User: The target is a toxin from the Rhizobium/Agrobacterium group, possibly just one domain of it.

Target sequence: MSGKSYRVTEIARLDVEDIGRYTNKTWGKRQRNDYLRALFIRFEFLAEFPYSGQKHDHIREGLFGFSEGAHVIFYRINAGGIDILRVLHQRMSLVTAPIK

Starting nanobody, numbered sequentially along the chain: QVQLVESGGGSVQAGGSLRLSCAASGYTGGIKIYGWFRQAPGKEREGVAALEPSKDSTYYADSVKGRFTVSLDNAKNTVYLQMNSLKPEDTALYYCAARLYSGYYSWNGSPFSYWGQGTQVTVSA

Here is the predicted structure of the unmutated complex.
């Protein structure tokens, strides 16, 4: 088994860190840990089933988005799996935090 | 802690149909995602279909969308893969797989922790 994988861009890593801080402050450490775990599990899932997300070609050709909790995971597909490009709150994803 | 047993494989002519079954036993209440994978000779194992019971959501590889349907019978703890309009390219060893709610995150690797033994599907031209 070749193993499909995901890579997290530096900007996406910062998005995840911001989510961690916000969820910790709002709901505490346990809920933060559970939420982050769900995000990472979803990254692994999308690497295996990359066409599960919605196409957002109108934003950028080849861009996919998949909702997890209150956030949208933005990613692109590559030969070995996916690149996680951004993880944005659902209210911010299309207007205030453009994807490059 | 979870056991998965596939059945229903066999040989069929192109254009035909087969239904695969995967009986789950053990700690089945903890299963978050069921998956179907396949591996053809000389090729890498690939995801075919997945089902997430708590979201009532199904997911498919592009190559099988519209032809394959995954479903779950909760009473029997059995997930099915209905394969219609089969093509020779669908020939492979098909595996059932499961991910639990308590799975550990990983930067790389399979999201599925439990795997069946596989069932062979052969589609003749």
């Amino acid at each position: 088994m070749s193993g499909k994988s995901y890579r997290v861009t530096e900007i996406a890593r910062l998005d995840v860190e911001d989510i961690g801080r916000y969820t910790n402050k709002t709901w505490g450490k346990r809920q933060r840990n559970d939420y982050l775990r769900a995000l990472f599990i979803r990254f692994e899932f999308l690497a295996e089933f990359p066409y599960s997300g919605q196409k957002h070609d109108h934003i950028r050709e080849g861009l996919f988005g998949f909702s997890e909790g209150a956030h949208v995971i933005f990613y692109r597909i590559n030969a070995g799996g996916i690149d996680i490009l951004r993880v944005l709150h659902q209210r911010m994803s299309l207007v205030t935090a453009p994807i490059k | 802690q979870v056991q998965l047993v596939e059945s229903g494989g066999g040989s069929v002519q192109a254009g035909g149909s087969l239904r695969l079954s995967c009986a789950a036993s053990g700690y089945t209440g903890g299963i978050k995602i069921y998956g179907w994978f396949r591996q053809a000779p000389g090729k890498e194992r690939e995801g075919v279909a997945a089902l997430e019971p708590s979201k009532d959501s199904t997911y498919y590889a592009d190559s099988v969308k519209g032809r394959f349907t995954v479903s779950l019978d909760n009473a029997k703890n059995t997930v099915y893969l209905q394969m219609n309009s089969l093509k020779p390219e669908d020939t492979a060893l098909y595996y059932c797989a499961a991910r639990l709610y308590s799975g550990y995150y990983s930067w790389n690797g399979s999201p599925f922790s439990y795997w069946g033994q596989g069932t062979q599907v052969t589609v003749s031209a």

Reply: The structures and binding effects discussed here are all inferred by computation, not observed.

User: The binder's Trp107, in CDR3, rests against the target's Val8 and Phe40. Does swapping tryptophan 107 to arginine make the binder less effective in the predictions?

Reply: No, it is predicted to be more effective, and this variant becomes the parent sequence. Arg107 finds no steady partner, and the binder also loses Arg99's salt bridge to Glu44, Tyr105's packing on Phe40 and Ser106's backbone hydrogen bond to Tyr6. The contacts don't explain the gain.

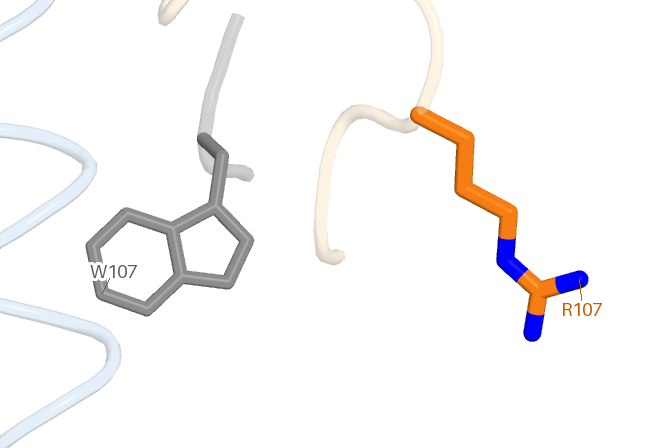
Tryptophan 107 to arginine, with the old side chain gray and the new orange; target residues, blue in the close-ups, are too distant to appear here. Here and below, any dashes link polar atoms that lie close in one sampled model; the description keeps to bonds found in a majority of the models.

User: Glu52, in the binder's CDR2, forms a salt bridge with the target's Arg42. Can glutamate 52 to tryptophan be regarded as beneficial?

Reply: No, it is predicted to be highly detrimental. No reliable bound arrangement emerges, probably because a bulky, neutral ring cannot replace the charge pairing.

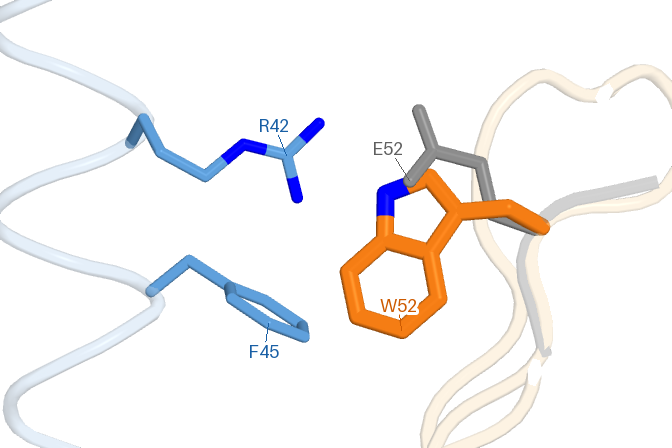
Glutamate 52 to tryptophan, overlaid on the parent's pose beside target Arg42 and Phe45.

User: With that salt bridge to Arg42 still in the parent sequence, does glutamate 52 to aspartate make a weaker binder?

Reply: Yes, a far weaker one by prediction, again without a trustworthy pose. Aspartate keeps the charge but is a carbon shorter, which suggests that reach matters too. Glu52 stays.

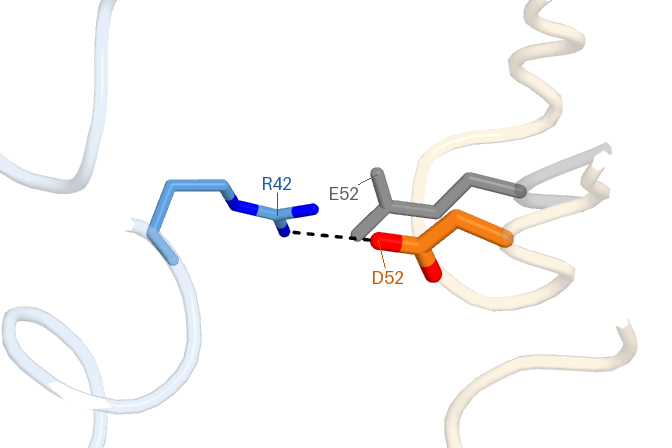
Glutamate 52 to aspartate, with target Arg42.

User: The binder's Arg99, in CDR3, lies against the target's Ile41. With arginine 99 to phenylalanine, would you expect a stronger or weaker binder?

Reply: Weaker, as modelled, so the swap is dropped. Phe99 only grazes Ile41 and Glu44, and the binder shifts. Its Lys32 gains a salt bridge to Glu68 and its Lys55 a hydrogen bond to Ser67's backbone, but Arg45 leaves the target's Met1 and Phe112 leaves Phe49. The rigid ring may fit poorly here.

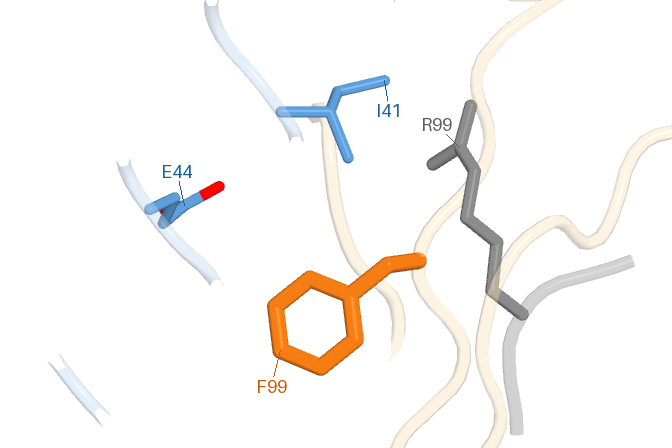
Arginine 99 to phenylalanine, with target Ile41 and Glu44.

User: Asn108, in the binder's CDR3, has no lasting contact with the target. Does asparagine 108 to glycine make the binder stickier?

Reply: Yes, much stickier in the prediction, and this is the new parent sequence. Gly108 hydrogen-bonds through its backbone to the target's Glu44. The binder's Tyr105 now packs against Phe40 and Glu44 and hydrogen-bonds to the latter, although Arg99 leaves Ile41. Glycine permits backbone angles that other residues resist, which may let the loop settle against this helix.

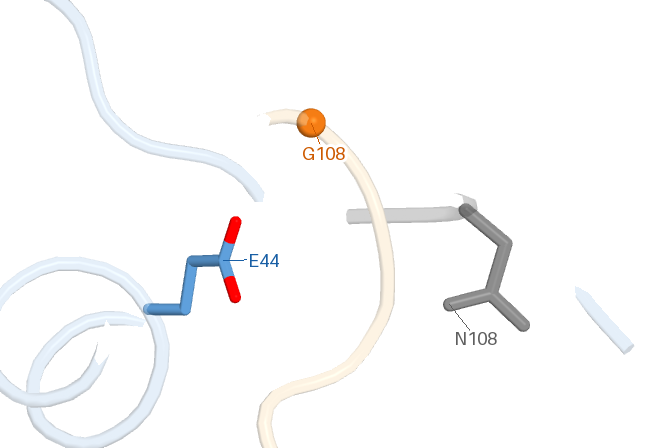
Asparagine 108 to glycine, with the old binder overlaid on the new pose by target Glu44.

User: The binder's Arg99 now sits near the target's Arg37, another positive charge. Does arginine 99 to leucine render the binder less effective?

Reply: No, it is computed to be more effective, and the swap is carried forward. Leu99 packs against the target's Ile41. The binder gives up Tyr105's hydrogen bond to Glu44, Arg107's contact with Phe40 and Pro111's with Phe45. Leucine probably removes the repulsion while fitting Ile41 better than phenylalanine does, though that swap has a different parent.

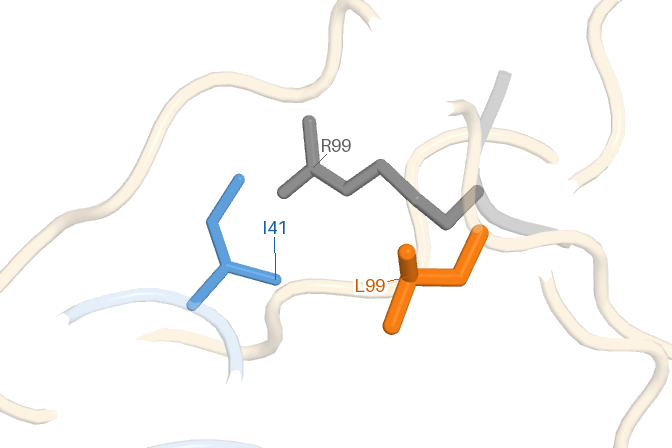
Arginine 99 to leucine, with target Ile41.

User: Ile33, in the binder's CDR1, leans on the target's Phe45. Is isoleucine 33 to proline beneficial for engaging the target?

Reply: No, the predicted effect is severely detrimental, and the swap is discarded. The complex has no dependable pose. Proline may both remove hydrophobic cover from Phe45 and distort the binder's backbone.

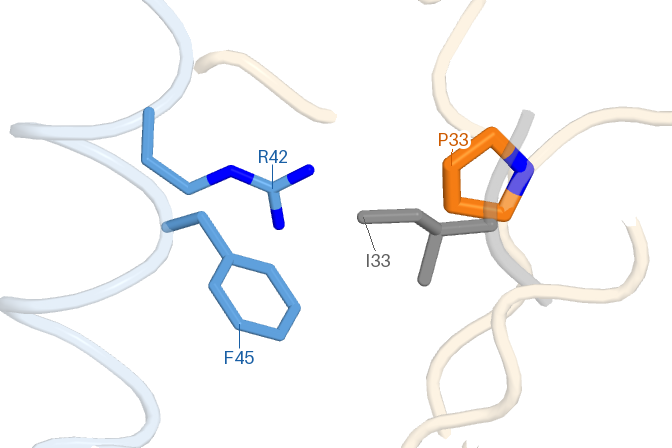
Isoleucine 33 to proline, with target Arg42 and Phe45.

User: The binder's Tyr101, in CDR3, makes no consistent target contact. Can you tell me whether tyrosine 101 to proline weakens binding?

Reply: Predicted binding is not weaker, just about equivalent, so the parent sequence stands. Pro101 brushes the target's Arg37 and Ile41, while the binder's Tyr105 loses Phe40. The ring at 101 seems to contribute little.

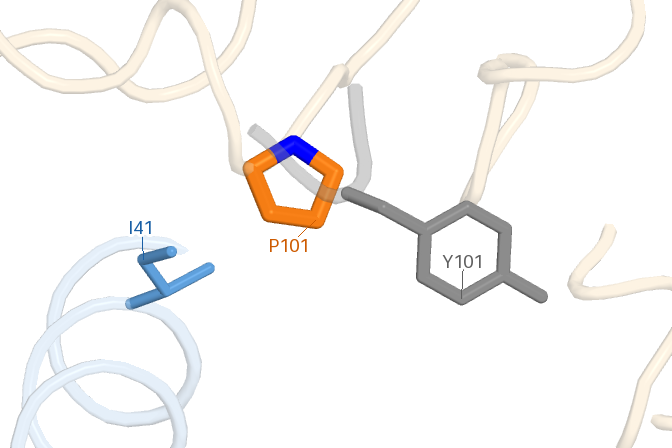
Tyrosine 101 to proline, with the old binder overlaid on the new pose near target Ile41.

User: Gly109, in the binder's CDR3, only skims the target's Met1 and Glu44. Would you call the glycine 109 to serine variant stronger or weaker?

Reply: Stronger, according to the prediction, and it becomes the parent sequence. Ser109 itself just grazes Glu44, but the binder's Arg107 now lies against the target's Tyr6 and hydrogen-bonds to its backbone. The benefit may be indirect, with a less flexible residue steadying the loop.

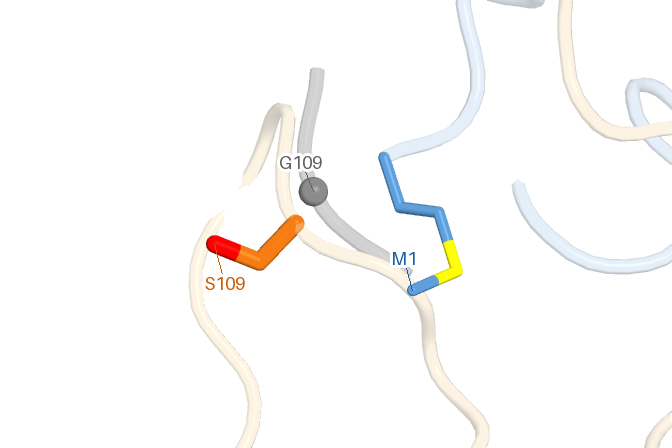
Glycine 109 to serine, with target Met1.

User: Given that light touch between the binder's Ser109 and the target's Glu44, does serine 109 to arginine make it stickier?

Reply: No, it is modelled as about equally sticky, and serine stays. Arg109 also makes only glancing contact with Glu44, forming no salt bridge despite the opposite charges. That fits a position that shapes the loop more than it grips the target.

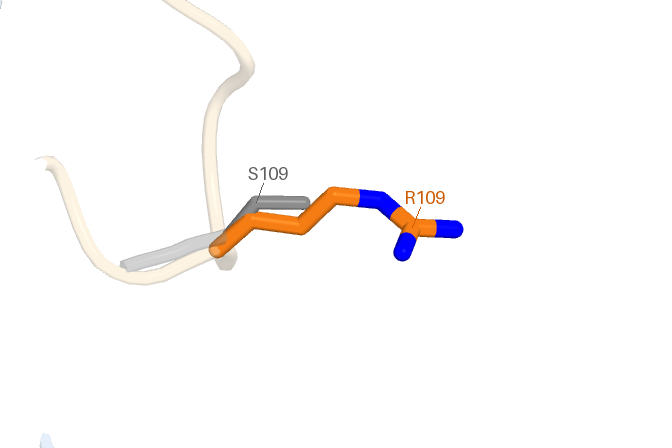
Serine 109 to arginine, with no target residue near enough to draw.

User: The binder's Leu99 sits against the target's Ile41. Does leucine 99 to valine leave the binder less effective?

Reply: Yes, less effective by prediction, so leucine remains. Val99 holds no steady contact. The binder's Arg107 trades Tyr6 for Phe40, its Pro111 picks up Ile41, and its Lys32 loses a salt bridge to Glu68. Valine is probably too short, leaving leucine the best match for Ile41 among the residues tried.

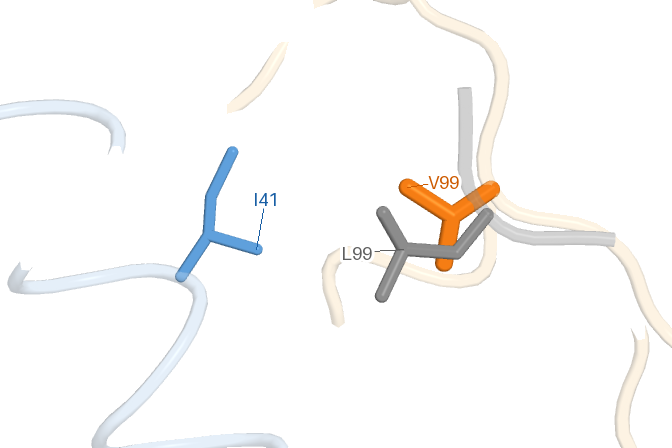
Leucine 99 to valine, with target Ile41.

User: The binder's Arg107 packs against the target's Tyr6 and hydrogen-bonds to its backbone. Can arginine 107 to phenylalanine be considered beneficial?

Reply: No, it is predicted to be inconsequential, and arginine is kept. Phe107 retains the packing on Tyr6 without the hydrogen bond. Covering Tyr6 may be enough in this loop, so arginine's earlier advantage over tryptophan need not come from its charge.

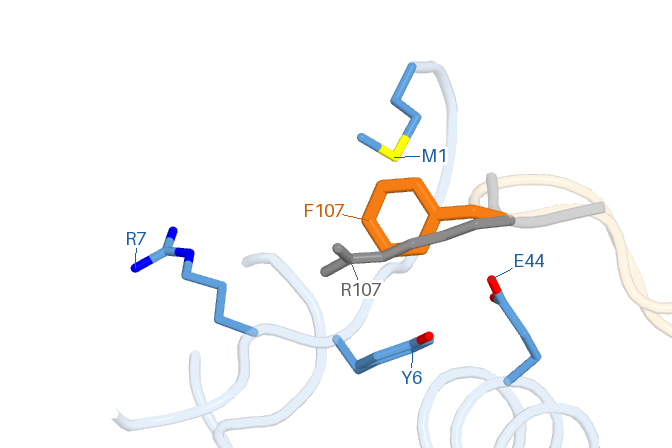
Arginine 107 to phenylalanine, with target Met1, Tyr6, Arg7 and Glu44.

User: Ala50, in the binder's CDR2, nestles against the target's Phe45 and Phe49. I wonder whether alanine 50 to tryptophan makes a weaker binder.

Reply: Yes, much weaker in the computed result, and alanine stays. Trp50 touches the same rings and the binder's Tyr59 gains Phe49, but its Lys55 ends up near the target's like-charged Arg42. The large side chain probably crowds a spot that a methyl group already fills.

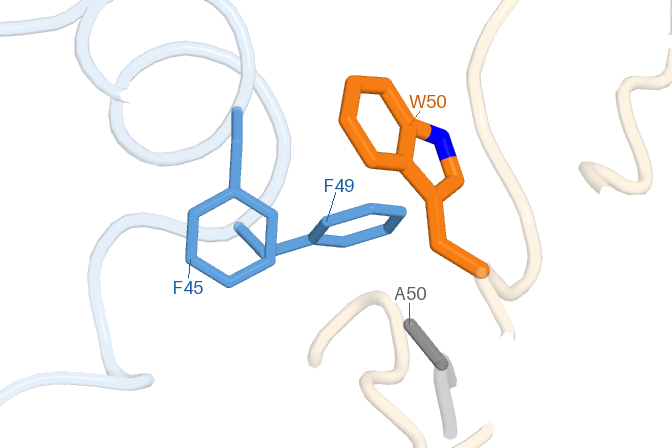
Alanine 50 to tryptophan, with target Phe45 and Phe49.

User: The binder's Ser109 still only brushes the target's Glu44. If serine 109 to proline were made, would the result be stronger or weaker?

Reply: Far weaker, as predicted, so it is not adopted. Pro109 has no stable contact. The binder's Tyr105 comes off Phe40 and Ile41, Lys32 loses Glu68, and Lys55 nears Arg42. Since serine and arginine both work here, proline's constrained backbone is the likely problem.

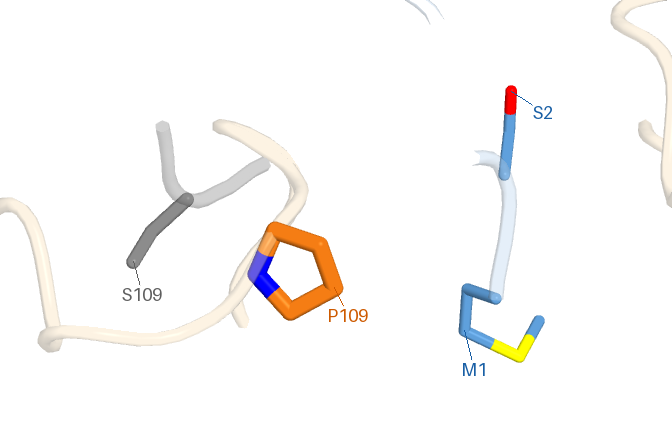
Serine 109 to proline, with target Met1 and Ser2.

User: Pro111, in the binder's CDR3, presses against the target's Glu44. Does proline 111 to serine make the binder stickier?

Reply: No, it is expected to be less sticky, and proline is retained. Ser111 keeps the packing and adds backbone and side-chain hydrogen bonds to Glu44. Yet the binder's Tyr105 loses Phe40 and Ile41, Lys32 parts from Glu68, and Lys55 approaches Arg42. Proline's stiffness may organize the loop in a way that outweighs those new bonds.

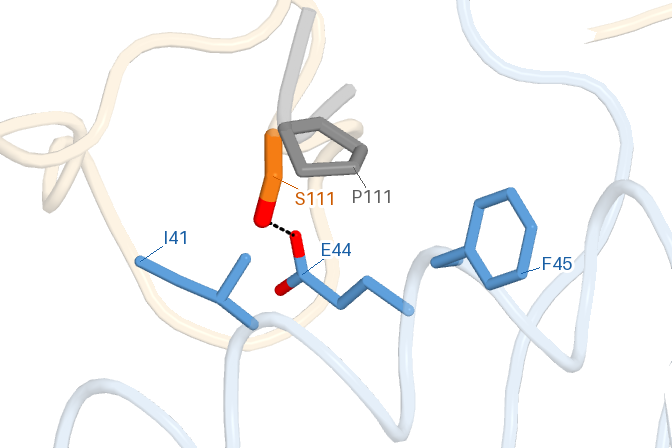
Proline 111 to serine, with target Ile41, Glu44 and Phe45.

User: Gly103, in the binder's CDR3, makes a backbone hydrogen bond to the target's Arg37. Does glycine 103 to glutamate render the binder less effective?

Reply: Yes, far less effective in the prediction, so glycine stays. Glu103 makes no lasting contact, even with the oppositely charged Arg37. The binder's Leu99 loses Ile41, Tyr105 stops packing on Glu44, Lys32 loses Glu68, and Lys55 moves toward Arg42. The loop probably needs glycine's small size or backbone freedom here.

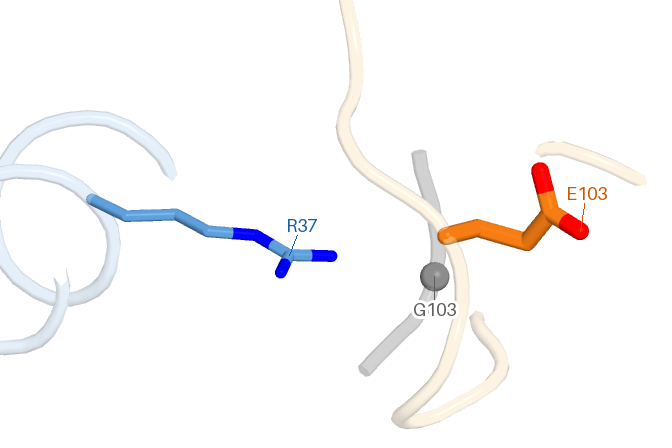
Glycine 103 to glutamate, with target Arg37.

User: Which design comes out best overall?

Reply: The one combining tryptophan 107 to arginine, asparagine 108 to glycine, arginine 99 to leucine and glycine 109 to serine, all in CDR3. It is predicted to bind far better than the starting nanobody, with a confidently modelled interface.

Final sequence: QVQLVESGGGSVQAGGSLRLSCAASGYTGGIKIYGWFRQAPGKEREGVAALEPSKDSTYYADSVKGRFTVSLDNAKNTVYLQMNSLKPEDTALYYCAALLYSGYYSRGSSPFSYWGQGTQVTVSA

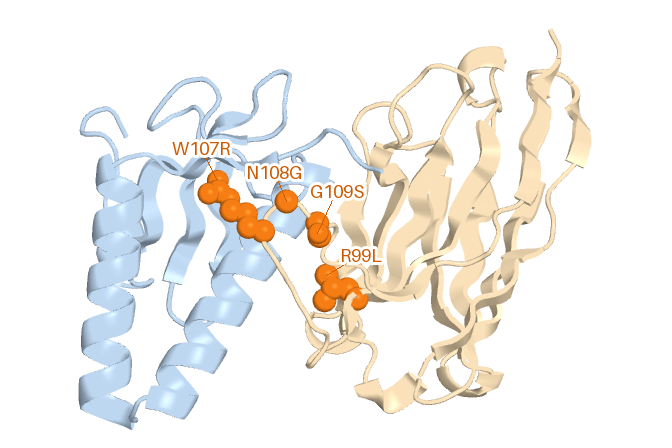
The whole final complex, with the target pale blue, the binder pale orange and the changed side chains as orange spheres.

User: What does this target want from a binder?

Reply: The predictions favor close, uncrowded cover of the target's helix from Arg37 to Glu48 and the adjoining Phe49. The binder's Ile33, Phe37, Ala50, Tyr59 and Phe112 meet the patch formed by Phe45 and Phe49, with a small side chain preferred at 50; of these, only 33 and 50 are tested. The target's Arg42 is best matched by a full-length glutamate at binder position 52, and its Ile41 by a leucine at 99.

In CDR3, the predictions favor glycines at 103 and 108, whose backbones bond to the target's Arg37 and Glu44, and proline at 111. These seem to position the binder's Tyr105 over Phe40, Ile41 and Glu44. Arginine or phenylalanine suits 107 against the target's Tyr6, serine or arginine suits 109, and 101 accepts tyrosine or proline.

They disfavor tryptophan at 50 or 52, aspartate at 52, proline at 33 or 109, and a positive, aromatic or too-short side chain at 99. They also argue against giving up Gly103 or Pro111 for an extra charge or hydrogen bond, since the loop's shape appears to matter more.